Side-chain changes in a minibinder against an actinomycete carrier domain

The binder covers a mostly helical face of its target, a carrier domain-containing protein from Actinomycetes. Small and hydrophobic side chains occupy the middle of this face, with acidic residues and loops around them. The binder is a helical miniprotein of 94 residues. Nothing here was synthesized or tested, and every structure and binding effect is a prediction.

Target sequence: MSMGSPRSLASETINRFLVRAGKNTDVTPETSLYAEGLGLDSLETAELSSMLEDDLTRDPFSEGIMAATIGEILDFYSAEEPASA

Starting binder: NSEDEILEKMKNFFIKLYKKYLGDYPFEEAKELLKILVEAFDTGKLEELFELDESDRLIILSLMKDFVKYSKKNKISFEMMKKLFYIILKEVLQ

Folding the sequences together gives this model.
């Protein structure tokens, strides 16, 4: 089965998290994780970090990158994409 | 009741996490880090964690991630997990 890019897979993981956490799934890369947007608390952020780690091996939060928006999470995984020939 | 049994199970696991991640901290320093978690929980804002040194922030995140992973393995709902974590933090901070 063809798998998407790391960025695309991360987007799918984020969507599953939003559904599980009862958050609005109608998000864009500009959507804030904080009170102005999704309003994640510390435990919700830890769950998102855990789901990303489980699905993609790495996550930005565990590497000290405190992403503030959906797009910043996705950009972390765009940097993981292998160099295109 | 079922909630009390789950609370004790999660509390026992939290004690293991405390030893694993915070056991080398002086007690008052570990207590202060836990107070910051309680405040983040009470306000619903992640940015309170940004006030920590990077190493302290990563230790706290690791503790929370292990708590979350254990909760998922035990099929505890997300809402119940949040409730239990808050209760446990308040008990530790007494």
């Amino acid at each position: 089965m063809s798998m998407g890019s790391p960025r695309s897979l991360a987007s799918e993981t984020i969507n599953r998290f939003l559904v599980r956490a009862g958050k609005n799934t109608d998000v864009t890369p500009e959507t804030s994780l904080y009170a102005e947007g999704l309003g994640l608390d510390s435990l919700e952020t830890a769950e998102l970090s855990s789901m990303l780690e489980d699905d993609l091996t790495r996550d930005p939060f565990s590497e000290g990158i405190m992403a503030a928006t959906i797009g910043e999470i996705l950009d972390f995984y765009s940097a993981e994409e292998p160099a295109s020939a | 009741n079922s909630e009390d049994e789950i609370l004790e199970k999660m509390k026992n696991f939290f004690i293991k996490l405390y030893k694993k991640y915070l056991g080398d901290y002086p007690f008052e320093e570990a207590k202060e880090l836990l107070k910051i978690l309680v405040e983040a929980f009470d306000t619903g804002k992640l940015e309170e964690l940004f006030e920590l040194d990077e190493s302290d922030r990563l230790i706290i995140l690791s503790l929370m991630k292990d708590f979350v992973k254990y909760s998922k393995k035990n099929k505890i709902s997300f809402e119940m997990m949040k409730k239990l974590f808050y209760i446990i933090l308040k008990e530790v901070l007494q």

Each variant is made from, and compared with, the best design so far, called the current lead. The starting binder holds that place first.

The first variant changes binder Leu61 to Phe and Lys65 to Tyr, both in helix 4. Leu61 rests on target Ala46 and Phe61. Lys65 lies over Ala46 and Ser49, hydrogen bonds to Ser49 and Ser62, and forms salt bridges with Glu53 and Asp59. Modeling suggests that the binder loses much of its affinity, and no reliable pose emerges. Tyrosine cannot replace those salt bridges, and the rings may crowd the interface, but their effects cannot be separated.

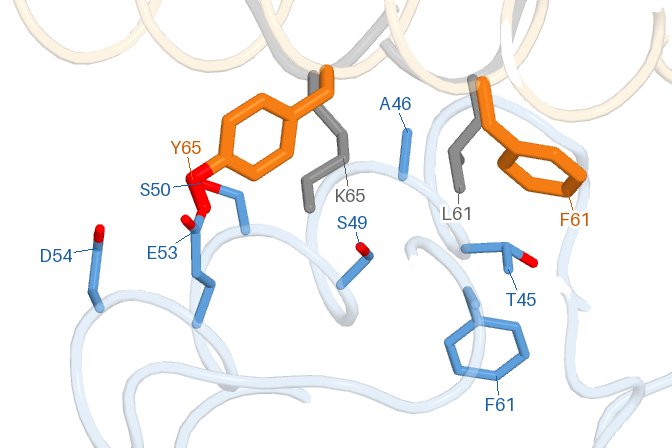
Leu61 to Phe and Lys65 to Tyr near target Ala46, Glu53 and Phe61, with old side chains gray, new ones orange and target residues blue. Only one of the repeated predictions is pictured each time, with dashes for its possible hydrogen bonds; the discussion ignores those that don't recur across predictions.

Binder Lys82 to Tyr replaces a helix 5 residue that pairs with target Asp41 and Glu44 and leans on Leu43. Versus the current lead, it is predicted to bind far worse. Its placement is uncertain, but this lone change suggests that the acidic pair needs a positive partner.

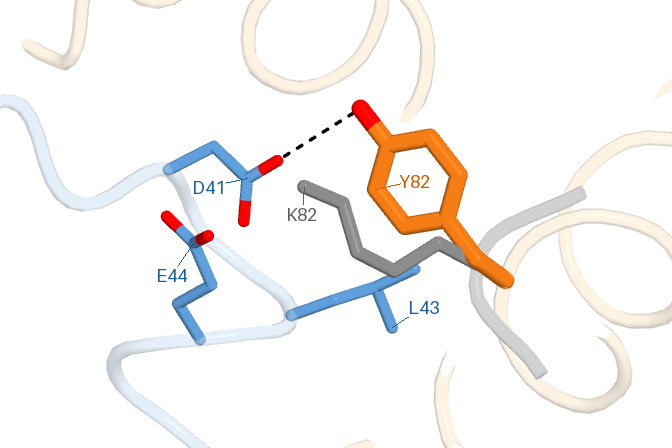
Lys82 to Tyr beside target Asp41, Leu43 and Glu44.

Binder Gly44 to His is combined with Lys65 to Tyr. Gly44 sits in a loop, grazing target Gly39, Leu40 and Asp41, while Lys65 holds its serine and acidic partners. With both introduced, predicted affinity falls sharply, and the binder cannot be placed with confidence. Losing Lys65 is a plausible common cause with the first variant, though neither isolates it.

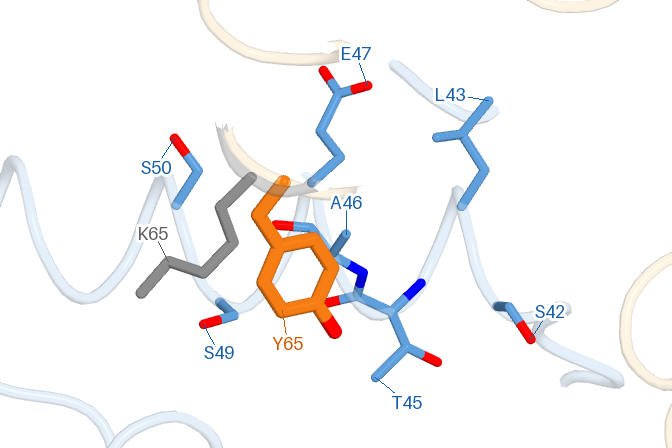
Lys65 to Tyr, laid onto the earlier design's pose, near target Ala46, Ser49 and Ser50.

Next come binder Met64 to Lys and Ile76 to Val. Met64, in helix 4, contacts target Ser42, and the loop residue Ile76 only brushes Arg20. The computed call is weaker binding, with no dependable pose. Burying a charge at position 64 could be costly, although the valine may contribute.

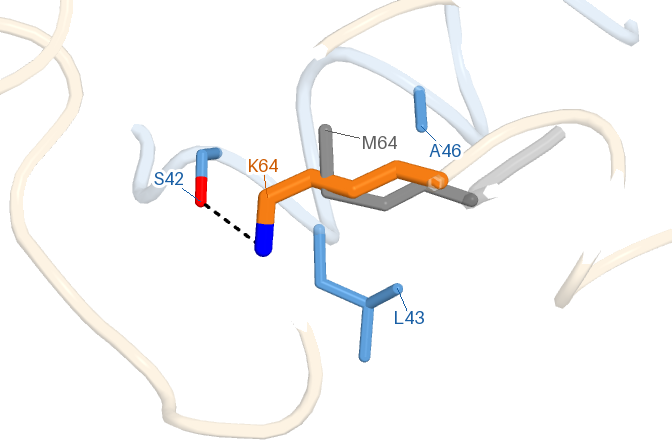
Met64 to Lys near target Ser42, Leu43 and Ala46.

Binder Leu61 to Phe returns, now with Met81 to Phe. Leu61 meets target Ala46 and Phe61, and Met81 in helix 5 meets Leu43. Applied to this binder, the pair is predicted to be detrimental. The pose is unresolved, so poor accommodation of either rigid ring is only a guess.

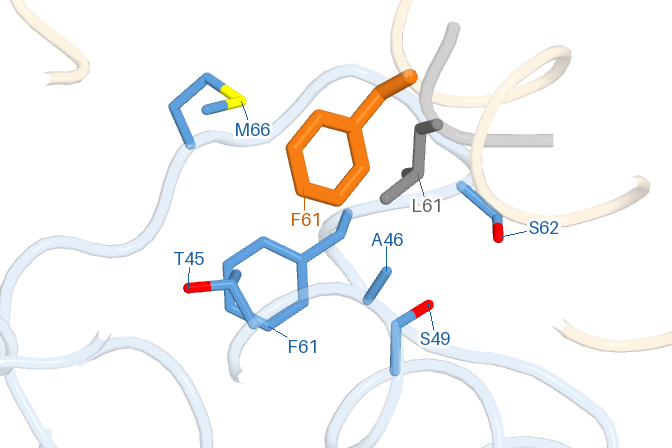
Leu61 to Phe near target Ala46, Phe61 and Met66.

Binder Leu58 to Asn and Val68 to Tyr both alter helix 4, where Leu58 touches target Ser62 and Val68 covers Leu43, Ala46 and Glu47. The prediction is that they do little to binding. Asn58 shifts to Glu63, and Tyr68 keeps the valine's partners while reaching Ser50. Backbone hydrogen bonds to target Ser42 appear, but binder Leu61 and Lys65 lose touch with Ala46. Gains and losses may cancel, and the current lead stays.

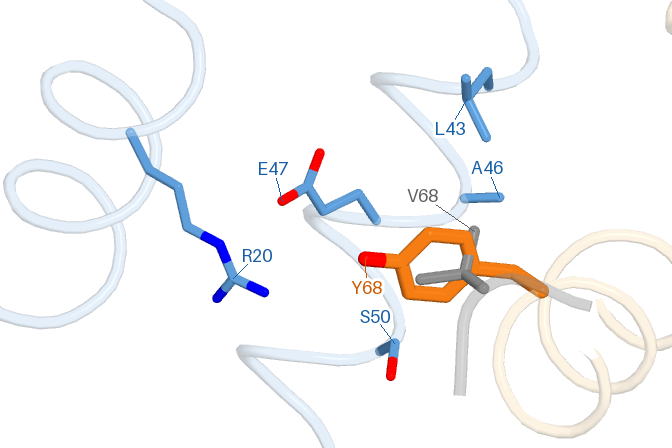
Val68 to Tyr over target Leu43, Ala46, Glu47 and Ser50.

Binder Lys69 to Tyr removes a helix 4 side chain that lies on target Ser50 and forms a salt bridge with Glu53. Modeling suggests that the binder loses affinity. No trustworthy pose is found, but a neutral ring is probably a poor substitute for a cation beside this acid.

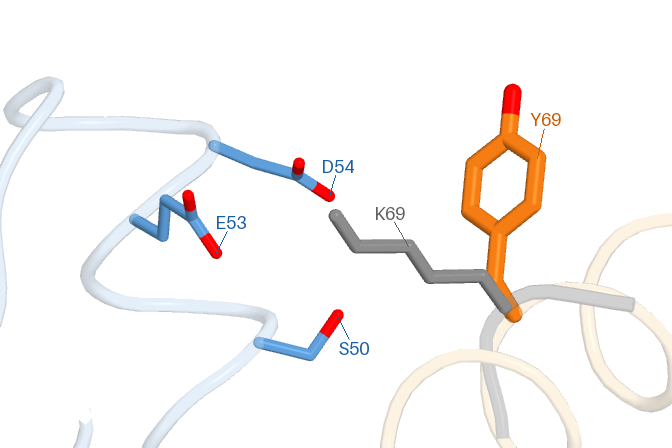
Lys69 to Tyr near target Ser50, Glu53 and Asp54.

Binder Phe50 to Trp enlarges a helix 3 residue nestled against target Tyr34 and Met66. Against the current lead, the variant is expected to bind worse. Trp50 keeps Met66 but loses Tyr34, and distant contacts go too, including binder Lys72 with target Asp54 and binder Met81 with target Leu43. The larger ring may shift the whole binder.

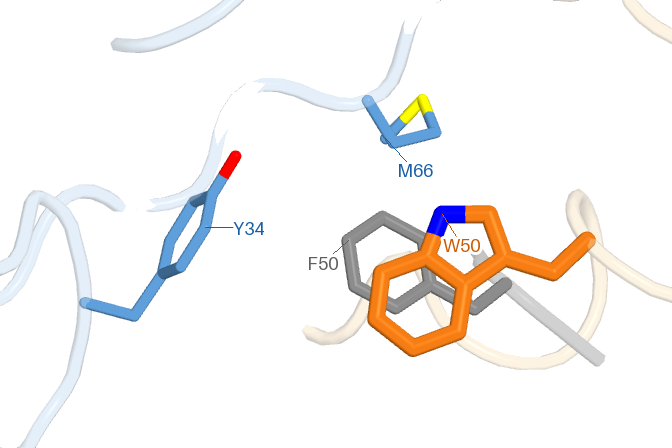
Phe50 to Trp beside target Tyr34 and Met66.

Binder Leu46 to Met, also in helix 3, replaces a residue touching target Tyr34, Thr45 and Met66. With it introduced, predicted affinity rises, and the variant becomes the current lead. Met46 keeps Tyr34 and trades the others for Asp41 and Ser42. An unbranched, flexible chain may fit better where the target's loop enters its helix.

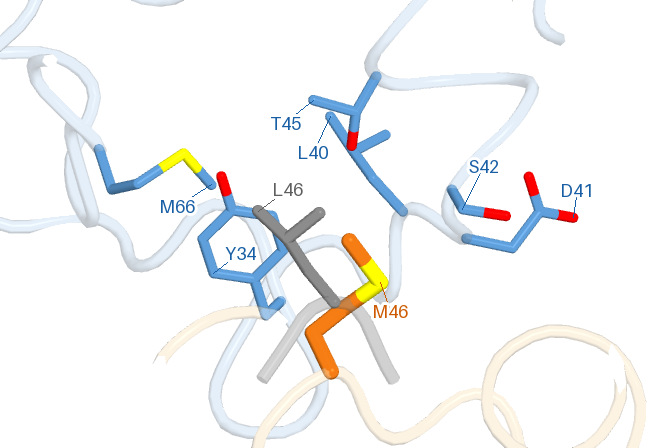
Leu46 to Met among target Tyr34, Asp41, Ser42, Thr45 and Met66.

Binder Leu61 to Arg is paired with Lys72 to Asn. Leu61 still rests on target Ala46 and Phe61, while Lys72, in helix 4, now sits near the like charge of Arg20. The computed call is greatly weakened binding, without a credible pose. Arginine on a hydrophobic patch is a likely liability, but the asparagine cannot be cleared.

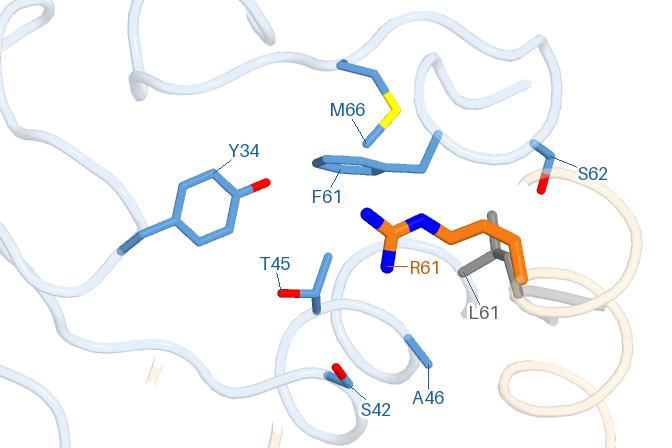
Leu61 to Arg near target Ala46, Phe61 and Met66.

Binder Lys72 to Leu, on its own, removes the positive charge next to target Arg20. The change is predicted to be detrimental to binding. Leu72 settles against Arg20 and binder Met46 gains target Thr45, so the contacts do not explain the loss. Perhaps lysine's attraction to this generally acidic face outweighs the local repulsion.

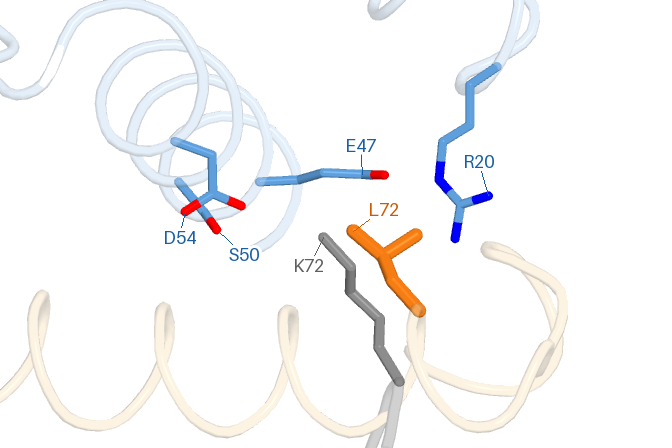
Lys72 to Leu near target Arg20, Glu47 and Asp54.

Binder Arg57 to Lys comes with Leu61 to Met. Arg57, in helix 4, hydrogen bonds to the backbone of target Gly64 and lies on Met66, and Leu61 spans Ala46 and Phe61. Together they are predicted to reduce binding greatly. Lys57 only skims Gly64, and Met61 keeps Ala46 but loses target Phe61. Both seem to loosen the hold on this end of the site.

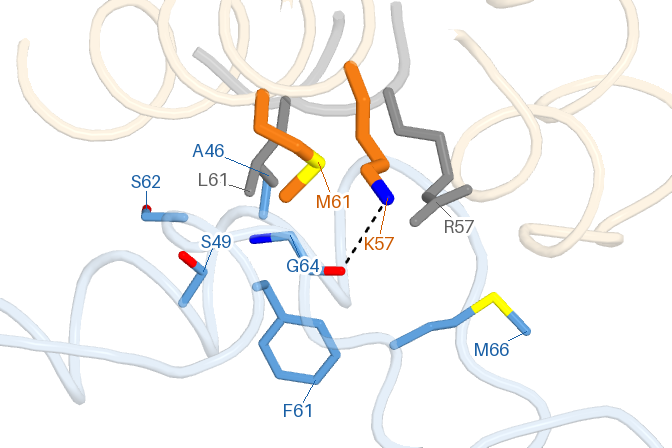
Arg57 to Lys and Leu61 to Met near target Ala46, Phe61, Gly64 and Met66.

Binder Leu58 to Glu puts an acid where leucine contacts target Ser62 and Gly64. Modeling suggests a loss of affinity. Glu58 makes only glancing contact with Ser62. Since neutral asparagine was tolerated here alongside another change, the trouble may be the negative charge near target Glu63.

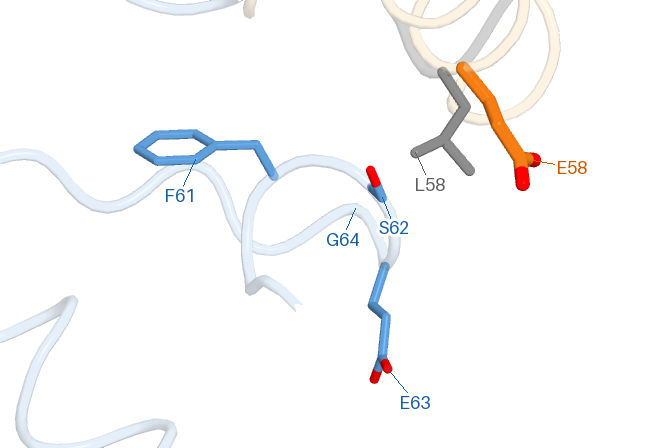
Leu58 to Glu near target Ser62, Glu63 and Gly64.

Binder Arg57 to Lys is now tried alone, at the residue that holds the target's Gly64 backbone and Met66. Versus the current lead, predicted binding is far worse. Lys57 reaches Met66 but lacks the hydrogen bond, and binder Met46 loses target Tyr34. This change could account for the earlier paired loss by itself. With charge conserved, arginine's reach and flat hydrogen-bonding tip appear to matter.

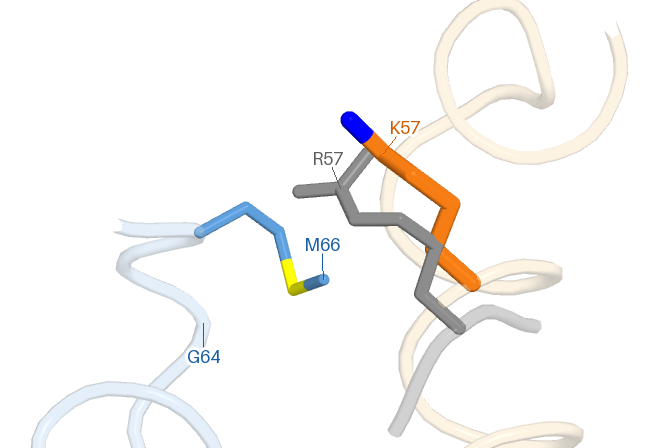
Arg57 to Lys beside target Gly64 and Met66.

Binder Leu37 to Val, in helix 2, accompanies Phe78 to His, in helix 5. Leu37 is marginally in contact with target Ser42, and Phe78 lies against Glu44 and Glu47. With these introduced, computed affinity rises, and both are carried forward. Val37 remains peripheral, whereas His78 touches Ala21 and hydrogen bonds to both glutamates. A polar ring plausibly suits these acids better, though its share of the gain is not isolated.

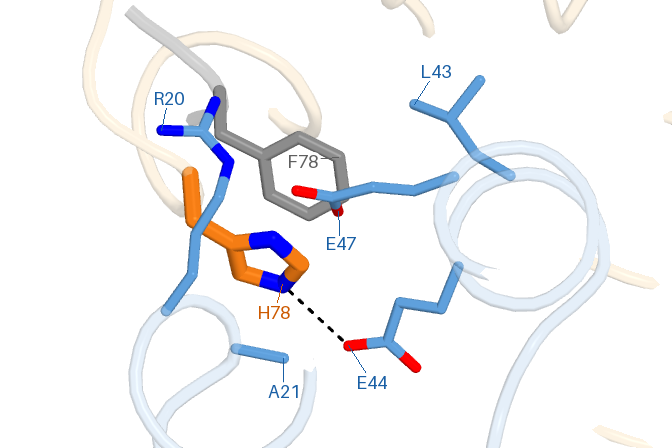
Phe78 to His near target Ala21, Glu44 and Glu47.

Binder Lys69 to Arg keeps the charge that pairs with target Glu53. The predicted call is improved binding, making this the current lead. Arg69 lies on Ser50 and bridges both Glu53 and Asp54, although binder Lys65 loses its hydrogen bond to target Ser49. Taken with the tyrosine result, this suggests a need for positive charge, ideally spread widely enough to serve both acids.

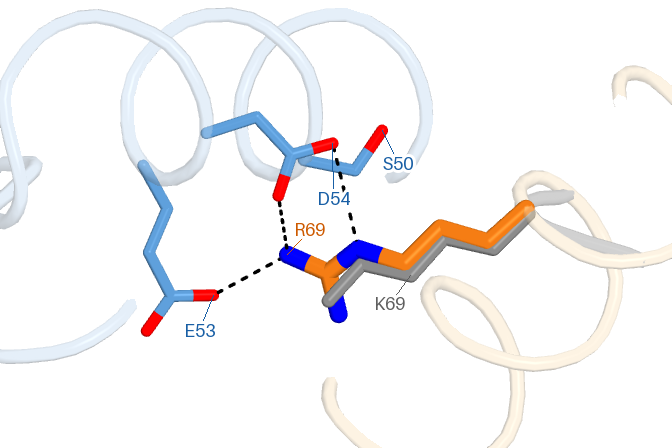
Lys69 to Arg beside target Ser50, Glu53 and Asp54.

Binder Met64 to Thr and Phe85 to Ile shrink residues around target Leu43. Met64 now covers Ser42, Leu43 and Ala46, and Phe85 in helix 5 presses on Leu43. The pair is predicted to be strongly detrimental. Thr64 loses Ser42, Ile85 makes no lasting contact, and binder Val68 slips off Leu43. Despite some gains elsewhere, the shorter side chains probably leave the target's leucine poorly enclosed.

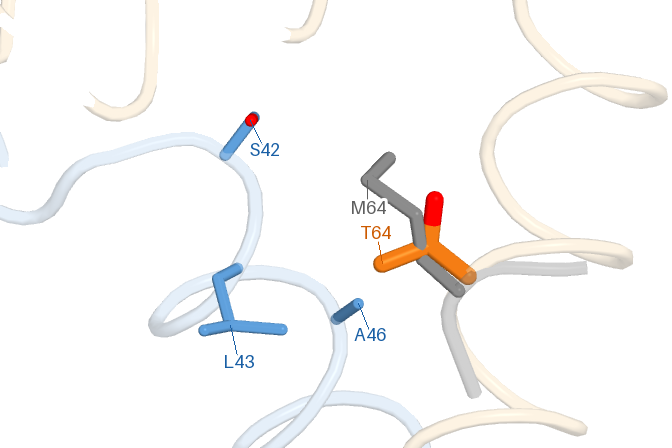
Met64 to Thr near target Ser42, Leu43 and Ala46.

Binder Ala40 to Ser is tried with Phe50 to Met. Ala40, in helix 2, hardly reaches target Ser42, while Phe50 contacts Tyr34 and Met66. The prediction is enhanced binding, and both changes join the current lead. Ser40 touches Asp41 and hydrogen bonds to the backbone and side chain of Ser42. Met50 retains both partners, unlike tryptophan, though binder Met64 loses target Ala46. The new hydrogen bonds are an attractive explanation, but either change could be responsible.

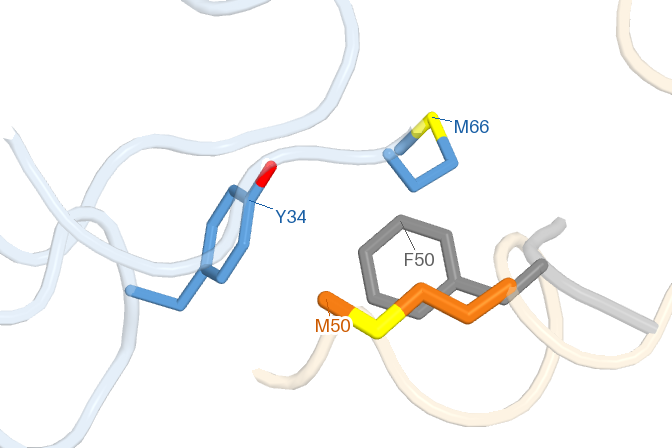
Phe50 to Met beside target Tyr34 and Met66.

Binder Phe41 to Val, in helix 2, is combined with Leu49 to Tyr, in helix 3. Phe41 lies on target Asp41 and Leu43, and Leu49 scarcely meets Ser42 and Met66. Modeling suggests that the binder gains affinity, so both are kept. Val41 makes only light contact, while Tyr49 sits firmly against Ser42 and Met66. Binder Met64 regains target Ala46 and binder Lys82 regains Leu43, which binder Val68 loses. Moving bulk between the helices may seat the binder better, with neither change separately credited.

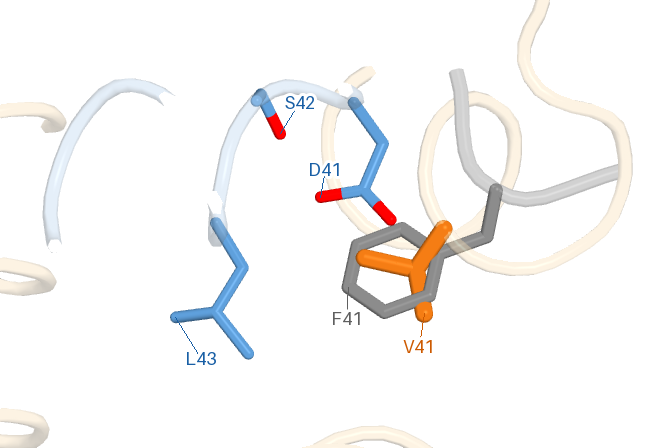
Phe41 to Val near target Asp41, Ser42 and Leu43.

This last variant is the best overall, with a confidently modeled interface and far better predicted binding than the start. It carries Leu37 to Val, Ala40 to Ser, Phe41 to Val, Leu46 to Met, Leu49 to Tyr, Phe50 to Met, Lys69 to Arg and Phe78 to His.

Final binder: NSEDEILEKMKNFFIKLYKKYLGDYPFEEAKELLKIVVESVDTGKMEEYMELDESDRLIILSLMKDFVRYSKKNKISHEMMKKLFYIILKEVLQ

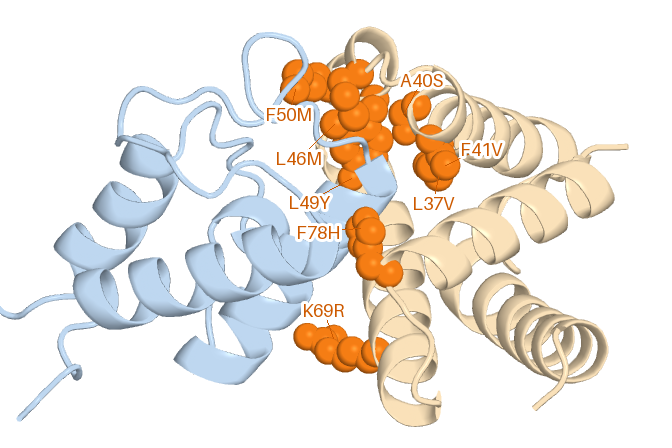
The final complex, with the target pale blue, the binder pale orange and side chains that differ from the start as orange spheres.

For this target, the predictions favor a well-fitted hydrophobic center. Binder Leu61 covers target Ala46 and Phe61, and binder Met64, Met81 and Phe85 surround target Leu43. Toward target Tyr34, Ser42 and Met66, they favor flexible methionines at binder positions 46 and 50 and tyrosine at 49, although only Met46 was shown to help alone.

Around that center, they favor positive charges and hydrogen-bond donors. Binder Lys65 and Arg69 serve the acidic stretch at target Glu53 and Asp54, and binder Lys82 serves Asp41 and Glu44. Binder position 57 prefers arginine by the target's Gly64 and Met66 loop, and position 72 prefers lysine to leucine. With less certainty, binder His78 suits target Glu44 and Glu47, and binder Ser40 suits target Ser42.

The predictions argue against tyrosine in place of the binder's salt-bridging lysines, tryptophan at 50, glutamate at 58 and lysine at 57. On the weaker evidence of paired changes, they also discourage charged or aromatic replacements for Leu61, a charge at 64, and shorter side chains at 64 and 85 together.